# Changing a nanobody against a ribonuclease P protein

The target is the protein component of ribonuclease P from an unclassified member of the Parcubacteria group, and the binder is a nanobody. All structures and binding outcomes here come from computation rather than measurement.

Target sequence: MLPTRSRLTGRTASFVAKRGRSIGGAILRIKWAPARGPLSRATVVAGLTVSKSAVVRNRLKRQCREALRPLLARISPPINLMVFITKAAIGKSFFELKSELEQLLKKARLI

Starting design: EVQLVESGGGLVQAGGSLRLSCVASGISLENGWTAWYRQPPGNERDWVATIFDGDTNYADSVKGRFTVSRDNAKNTLYLQMNSLEPEDTATYYCWDYENDIWGQGTLVTVSS

Backbone model:
Amino acid sequence: MLPTRSRLTGRTASFVAKRGRSIGGAILRIKWAPARGPLSRATVVAGLTVSKSAVVRNRLKRQCREALRPLLARISPPINLMVFITKAAIGKSFFELKSELEQLLKKARLI
Amino acid sequence: EVQLVESGGGLVQAGGSLRLSCVASGISLENGWTAWYRQPPGNERDWVATIFDGDTNYADSVKGRFTVSRDNAKNTLYLQMNSLEPEDTATYYCWDYENDIWGQGTLVTVSS
């Protein structure tokens, strides 16, 4: 689970979703914008199109947050980040999720 | 050709001030995403400050002492550095996110 100070919420998340830069991969999409504070903040989103089961969505979000946790410290400059889980993420391992997150962040030149 | 050129570095005593400049050519800095980084001797580059569409953000180590600003008419980004400490000794770089362009750097040395 991401620390409270690393969580992205509210109007800031809405701004990133609508106005942020965006890169997609096979199983995830990231959107991001510059942070207003010295720390990067993030949220992970899994909508009903990923699965109608809340249990499945919450498990995927938890796995993705754990994959993201060690990567957040490496991000520079500080950003507000949204990670969108796609249906293709169902059945993927923790390491597959982390690998794609790392790859997307490198393509965005954030790590 | 897109270039960023830093200037204004030098030797200063602790407690002193310097203003760094970053002049851009080939791109406009107005409403852009640009940042200052610094690289202390023997270390990696550290983020210092960001300016994005008028909003500013600072690393905790410089907040309250450093101010980033932009002069759109001169297409120049500034870093005003006050209350300098020996730990601020570094080569300072400006960076434009969209074009992934760095300047050559300007050395700031703060003596005790």
């Amino acid at each position: 689970m991401l620390p409270t100070r690393s969580r992205l919420t509210g109007r800031t998340a809405s701004f990133v979703a609508k106005r942020g830069r965006s890169i997609g991969g096979a199983i995830l999409r990231i959107k991001w914008a510059p942070a207003r504070g010295p720390l990067s903040r993030a949220t992970v989103v899994a909508g009903l199109t990923v699965s109608k089961s809340a249990v499945v969505r919450n498990r995927l979000k938890r796995q993705c947050r754990e994959a993201l946790r060690p990567l957040l410290a490496r991000i520079s400059p500080p950003i507000n980040l949204m990670v969108f889980i796609t249906k293709a993420a169902i059945g993927k391992s923790f390491f597959e999720l982390k690998s794609e997150l790392e790859q997307l962040l490198k393509k965005a030149r954030l790590i | 050709e897109v270039q960023l050129v830093e200037s204004g570095g030098g030797l200063v005593q602790a407690g002193g001030s310097l203003r760094l400049s970053c002049v851009a050519s080939g791109i406009s800095l107005e409403n852009g995403w640009t940042a200052w980084y610094r690289q202390p001797p023997g270390n990696e580059r550290d983020w210092v400050a960001t300016i994005f569409d008028g909003d500013t953000n600072y690393a905790d180590s410089v907040k309250g002492r450093f101010t980033v600003s932009r002069d759109n008419a001169k297409n120049t980004l500034y870093l005003q550095m006050n209350s300098l400490e020996p730990e601020d000794t570094a080569t300072y770089y400006c960076w434009d996110y969209e074009n992934d362009i760095w300047g050559q750097g300007t050395l700031v040395t703060v003596s005790s």

Numbering runs sequentially along each chain, without an antibody scheme. The nanobody's Trp33, in CDR1, rests on the target's Trp32, Pro34, Pro77 and Ile79. Framework residues Tyr37, Trp47 and Asp60 meet the target loops carrying Pro38 and Ser76 to Pro78. CDR2 follows the target from Pro34 to Gly37, while CDR3 reaches its Arg21, Trp32, Pro77, Ala108 and Arg109.

Each round changes the best design so far, called the reference, and is compared with it.

## Round 1: G32A

Is it true that the G32A variant is predicted to bind less tightly than the reference? No, it is predicted to bind more tightly, and the change is kept.

Neither glycine nor alanine at this CDR1 position keeps steady contact with the target, so contacts do not explain the gain. Alanine allows less backbone freedom and may steady the loop beside the binder's Trp33.

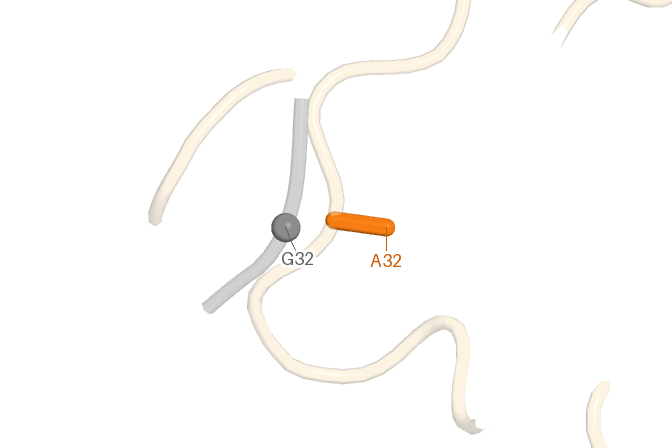
G32A, with no target residue near enough to draw; close-ups show old side chains in gray, new ones in orange and target residues in blue. Throughout, dashed lines are the polar contacts of just the one model drawn; the text counts only contacts that most of the models share.

## Round 2: T50P, D55S, D100V

Do T50P, D55S and D100V together bring a gain, a loss or neither? A large predicted loss, so the reference stays.

In the reference, CDR2's Thr50 grazes the target's Pro77, while Asp55 in CDR2 and Asp100 in CDR3 form salt bridges with the target's Arg36 and Arg109, respectively. The variant has no reliable placement. Proline might distort the start of CDR2, but no change can be singled out.

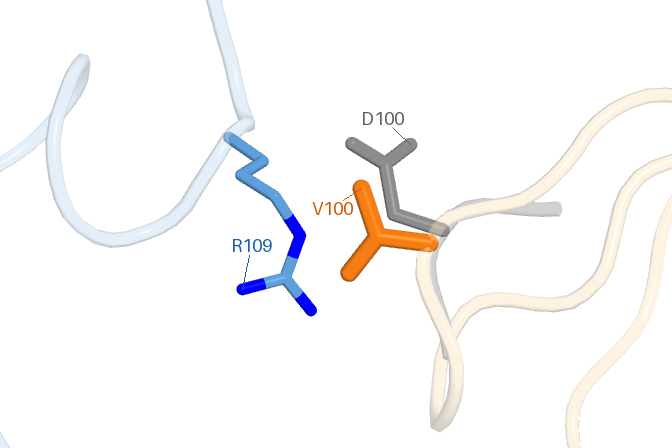
D100V beside the target's Arg109, with the variant laid onto the earlier pose.

## Round 3: Y97F

Is the Y97F variant predicted to bind more strongly? No, it appears far weaker and is dropped.

Tyr97 in CDR3 lies against the target's Trp32 and hydrogen-bonds to it and to the backbone of Ala108, while its own backbone bonds to the target's Arg109. Phenylalanine lacks only the hydroxyl, yet the model can no longer place the binder with confidence. That hydroxyl probably anchors the ring.

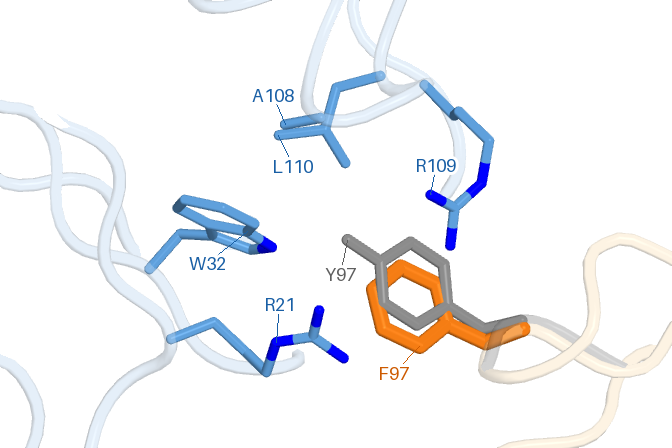
Y97F laid onto the earlier pose, near the target's Arg21, Trp32, Ala108 and Arg109.

## Round 4: W33Y, D55S, D100N

Do W33Y, D55S and D100N raise, lower or preserve predicted binding? They lower it sharply and are discarded.

The binder's Tyr33 keeps the target's Pro34 and Pro77 and bonds to the Pro78 backbone, but loses Trp32 and Ile79. Ser55 and Asn100 give up their salt bridges and only brush the target's Arg36 and Arg21, respectively. The pose shifts: the binder's Asp53 pairs with Arg36, and its Tyr37 lets go of the target's Ser76. The smaller ring at 33 is a plausible cause, though it is not isolated here.

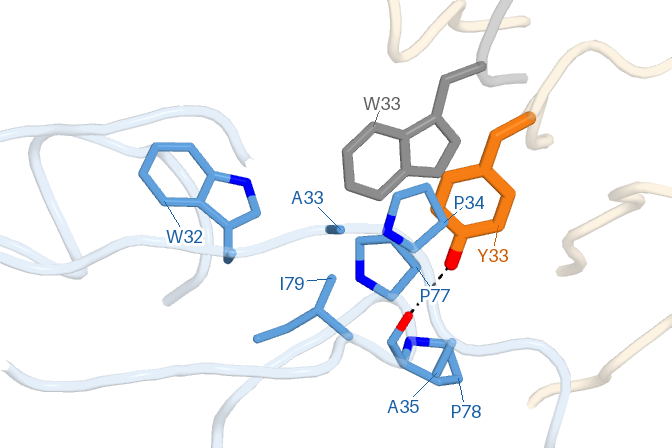
W33Y among the target's Trp32, Pro34, Pro77, Pro78 and Ile79.

## Round 5: F52M

Does the F52M variant hold the target more tightly? Seemingly not; its predicted grip loosens greatly, and phenylalanine stays.

Phe52 in CDR2 sits against the target's Pro34, whereas the methionine variant finds no dependable pose. A flexible chain may seat poorly on the proline ring, but that small contact hardly explains so large a loss.

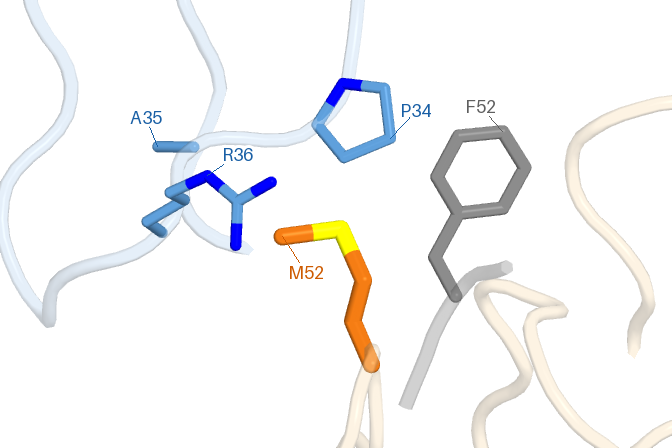
F52M near the target's Pro34, Ala35 and Arg36.

## Round 6: G54D, D55I, D100N

Is it true that G54D, D55I and D100N weaken predicted binding? No, they strengthen it, and all are carried forward.

In CDR2, Asp54 skims the target's Arg36, with which glycine had no steady contact, and Ile55 trades a salt bridge for packing against that arginine. Asn100 still leans on the target's Arg109, although the salt bridge there and the backbone bond from the binder's Tyr97 are gone. These salt bridges thus seem dispensable, perhaps because water competes for exposed charges. The credit belongs to the set.

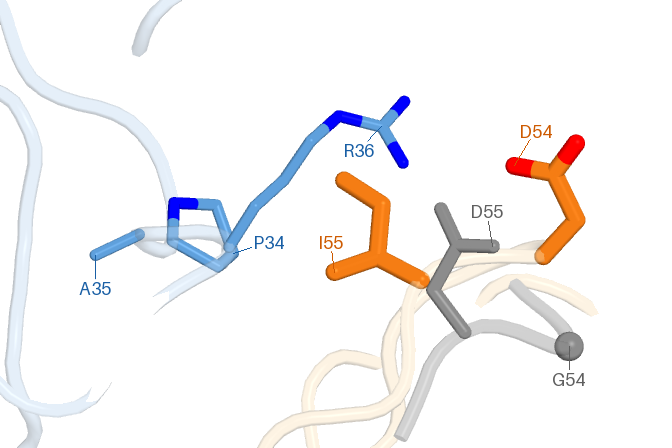
D55I and G54D beside the target's Pro34, Ala35 and Arg36.

## Round 7: S28T, I55D, Y97F

Do S28T, I55D and Y97F amount to a gain, a loss or neither? A heavy predicted loss, and none is kept.

Ser28 in CDR1 has no lasting target contact, Ile55 rests on the target's Arg36, and Tyr97 bonds to its Trp32 and Ala108. The variant's placement is uncertain. The missing hydroxyl could suffice, as in round 3, though adjacent negative charges at binder positions 54 and 55 may add strain.

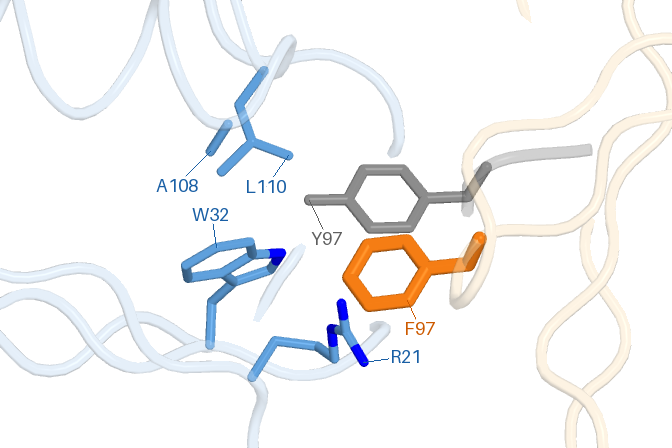
Y97F near the target's Arg21, Trp32, Ala108 and Leu110.

## Round 8: Y97Q

Is the Y97Q variant expected to bind more strongly? No, it appears much weaker, so tyrosine remains.

Glutamine can form hydrogen bonds but has no ring to lay against the target's Trp32, and no convincing pose emerges. Together with Y97F, this suggests that the site needs both ring and hydroxyl.

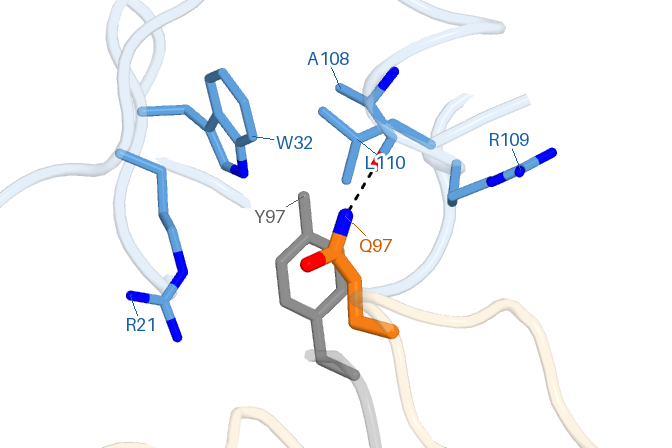
Y97Q near the target's Arg21, Trp32, Ala108 and Arg109.

## Round 9: W33F

Does W33F raise, lower or preserve predicted binding? It lowers it greatly and is set aside.

The reference's Trp33 spans the target's Arg21, Trp32, Pro34, Pro77 and Ile79, while phenylalanine reaches only the prolines. Despite some new contacts elsewhere, the binder's Tyr97 loses its bond to the target's Trp32, and its Trp47 leaves Pro38. Tryptophan's larger ring system probably fills this space and keeps other contacts aligned.

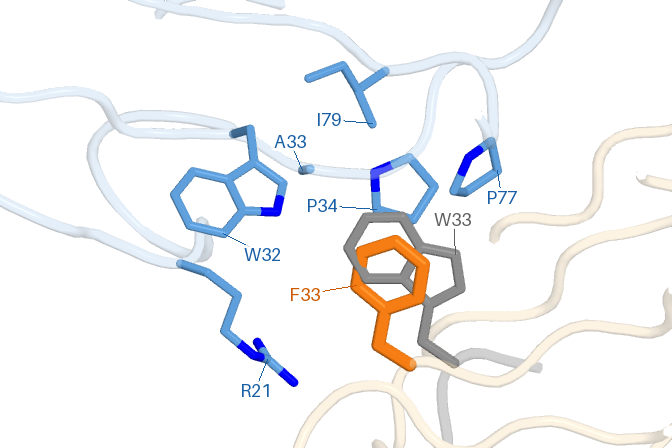
W33F among the target's Arg21, Trp32, Pro34, Pro77 and Ile79.

## Round 10: I55Y, Y58P

Does the variant with I55Y and Y58P hold on more tightly? Seemingly yes; its predicted grip improves, and it becomes the reference.

Tyr55 still lies along the target's Arg36 and adds a hydrogen bond to the Pro34 backbone. Pro58, also in CDR2, only grazes the target's Pro38, as tyrosine did. The binder's Tyr97 regains its backbone bond to Arg109. An aromatic face suits arginine's flat charged group, but proline stiffening CDR2 could also contribute.

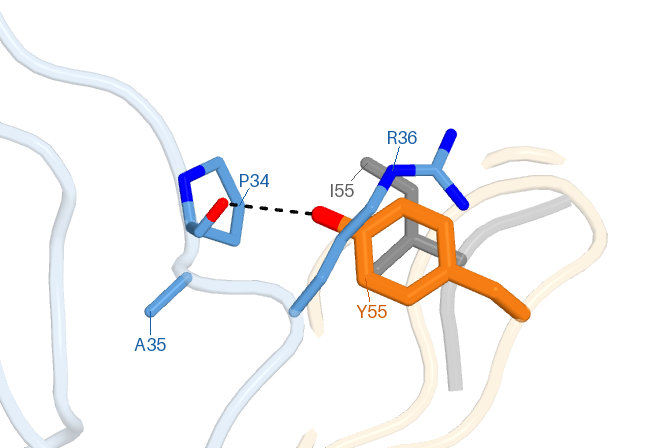
I55Y beside the target's Pro34, Ala35 and Arg36.

## Round 11: F52Y, Y55W, N57S

Is it true that F52Y, Y55W and N57S make predicted binding weaker? No, it becomes tighter, and all are adopted.

Tyr52 keeps the contact with the target's Pro34. Trp55 gives up tyrosine's hydrogen bond but covers the target's Pro34, Ala35 and Arg36. Ser57 retains the bond to the target's Gly37 backbone, shedding asparagine's bond to Ala35 and its packing on Arg36 and Gly37. A smaller residue may leave room for the broad tryptophan, though these CDR2 changes are not tested separately.

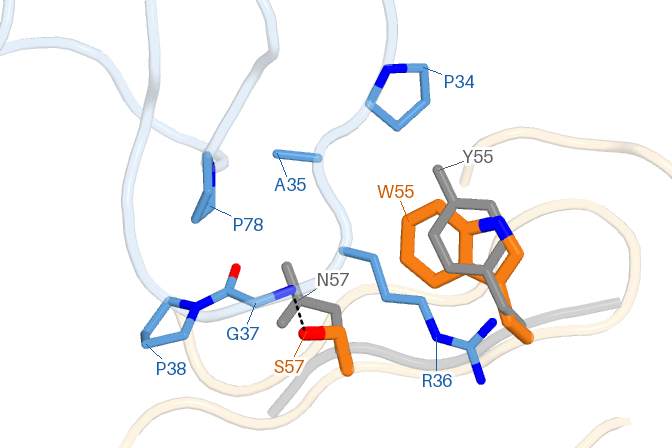
N57S and Y55W along the target's Pro34 to Pro38.

## Round 12: Y52W, S57N, Y97Q

Are Y52W, S57N and Y97Q a gain, a loss or neutral? A large predicted loss, leaving the reference unchanged.

Trp52 reaches the target's Phe15 as well as Pro34, and Asn57 recovers its earlier contacts. However, Gln97 bonds to the target's Arg21 instead of Trp32 and Ala108. The binder's Trp47 also leaves Pro38, and its Trp55 leaves Pro34. Given round 8, Y97Q is the likeliest cause.

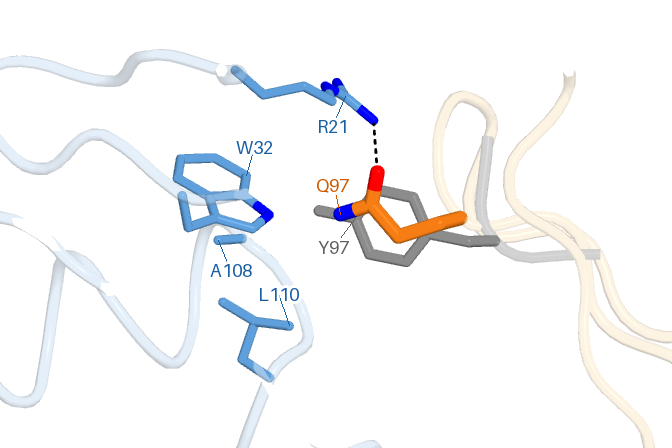
Y97Q beside the target's Arg21, Trp32, Ala108 and Leu110.

## Round 13: S57L, N100Q

Is the variant with S57L and N100Q predicted to bind more strongly? No, it appears far weaker and is not retained.

Leu57 presses against the target's Arg36 and Gly37 but cannot replace serine's hydrogen bond to the Gly37 backbone. Gln100 rests on the target's Arg109 as asparagine did. Leaving the loop backbone without a polar partner may be the cost, although the longer glutamine could share responsibility.

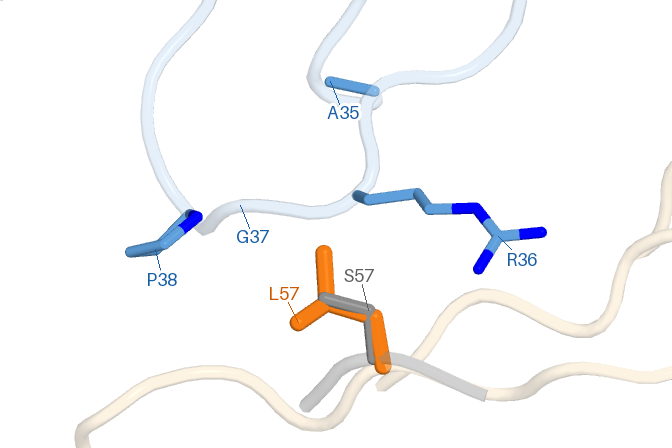
S57L against the target's Ala35 to Pro38.

## Round 14: W33D, S57I, Y97L

Do W33D, S57I and Y97L raise, lower or preserve predicted binding? They lower it steeply, and the reference stands.

Asp33 puts a small charged group where tryptophan covered a mostly nonpolar patch. Ile57 lacks the hydroxyl for the target's Gly37, and Leu97 lacks the ring and hydroxyl that engaged its Trp32 and Ala108. No trustworthy pose results, and any of these changes could contribute.

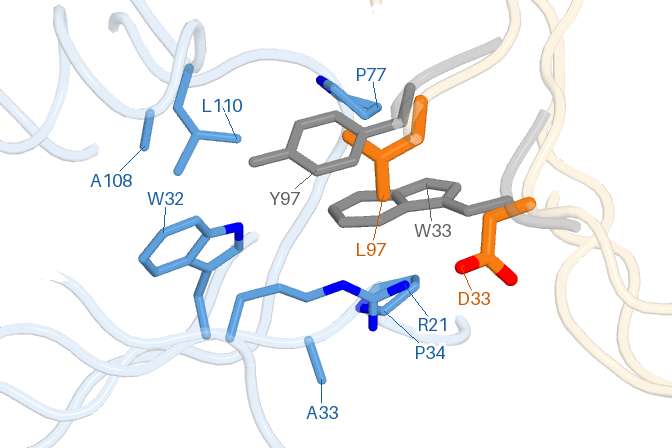
Y97L and W33D laid onto the earlier pose, near the target's Trp32, Pro34, Pro77 and Ala108.

## Round 15: S57T

Does the S57T variant hold the target more tightly? Seemingly not; its predicted grip stays similar, so serine is kept.

Threonine bonds to the backbone of the target's Arg36 instead of Gly37 and nestles against Arg36, Gly37 and Pro38. The extra packing brings no clear benefit, suggesting that a hydrogen bond to this loop matters more.

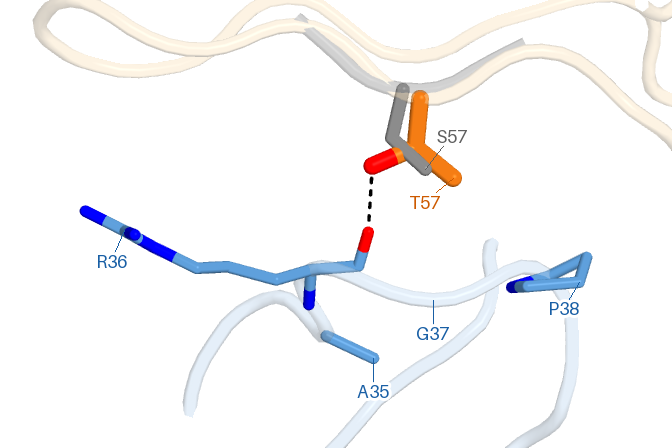
S57T against the target's Ala35 to Pro38.

## Round 16: Y52V

Is it true that the Y52V variant is predicted to bind less tightly? No, binding looks roughly equal, and tyrosine stays.

Valine still touches the target's Pro34, and the binder's Tyr97 gains contact with the target's Arg21. A ring therefore seems optional at 52 in this design. Valine's compact shape may suit the proline better than methionine did, though their surroundings differ.

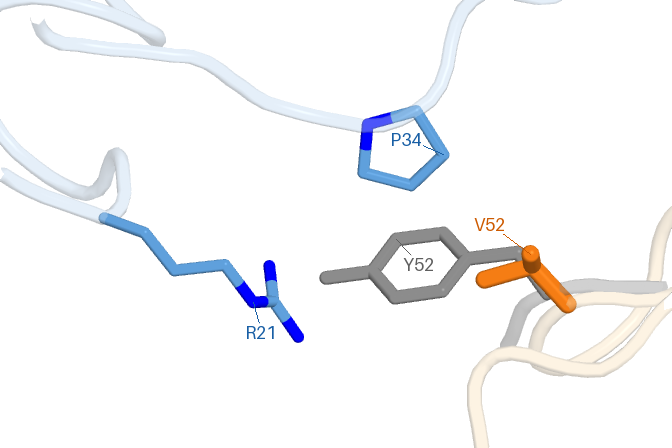
Y52V with the target's Arg21 and Pro34.

## What does this target want from a binder?

The best design is the one from round 11, carrying G32A, F52Y, G54D, D55W, N57S, Y58P and D100N. It is predicted to bind far better than the start, with a confidently modelled interface.

Final design: EVQLVESGGGLVQAGGSLRLSCVASGISLENAWTAWYRQPPGNERDWVATIYDDWTSPADSVKGRFTVSRDNAKNTLYLQMNSLEPEDTATYYCWDYENNIWGQGTLVTVSS

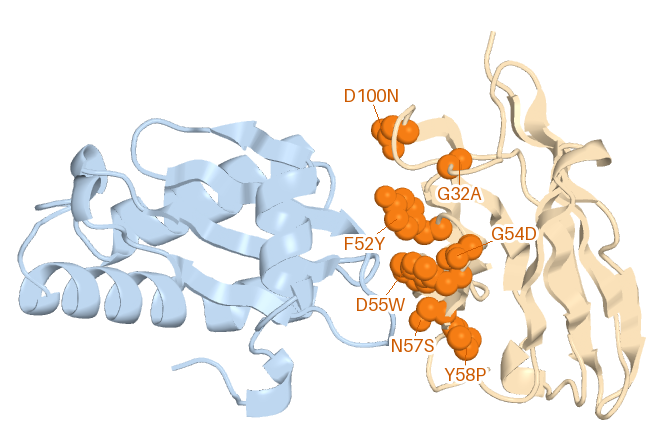
The final complex, with the target pale blue, the binder pale orange and side chains that differ from the start as orange spheres.

Above all, the predictions favor tryptophan at binder position 33, spanning the patch from the target's Trp32 to Ile79, and tyrosine at 97, engaging its Trp32 and Ala108. Every variant replacing either fares far worse.

In CDR2, they favor a broad aromatic at 55 over the target's Pro34 to Arg36, although that evidence comes from combined changes. Position 57 suits a small hydrogen-bonding residue, serine or threonine, and 52 accepts an aromatic ring or valine. Alanine is preferred to glycine at 32. The binder's Tyr37, Trp47, Asp60, Trp95 and Glu98 also line the interface but are untested.

The predictions argue against smaller side chains at 33, losing the ring or hydroxyl at 97, methionine at 52 and, less certainly, leucine or isoleucine at 57. Around the target's Arg36 and Arg109, they favor designs that pack closely, even without the original salt bridges.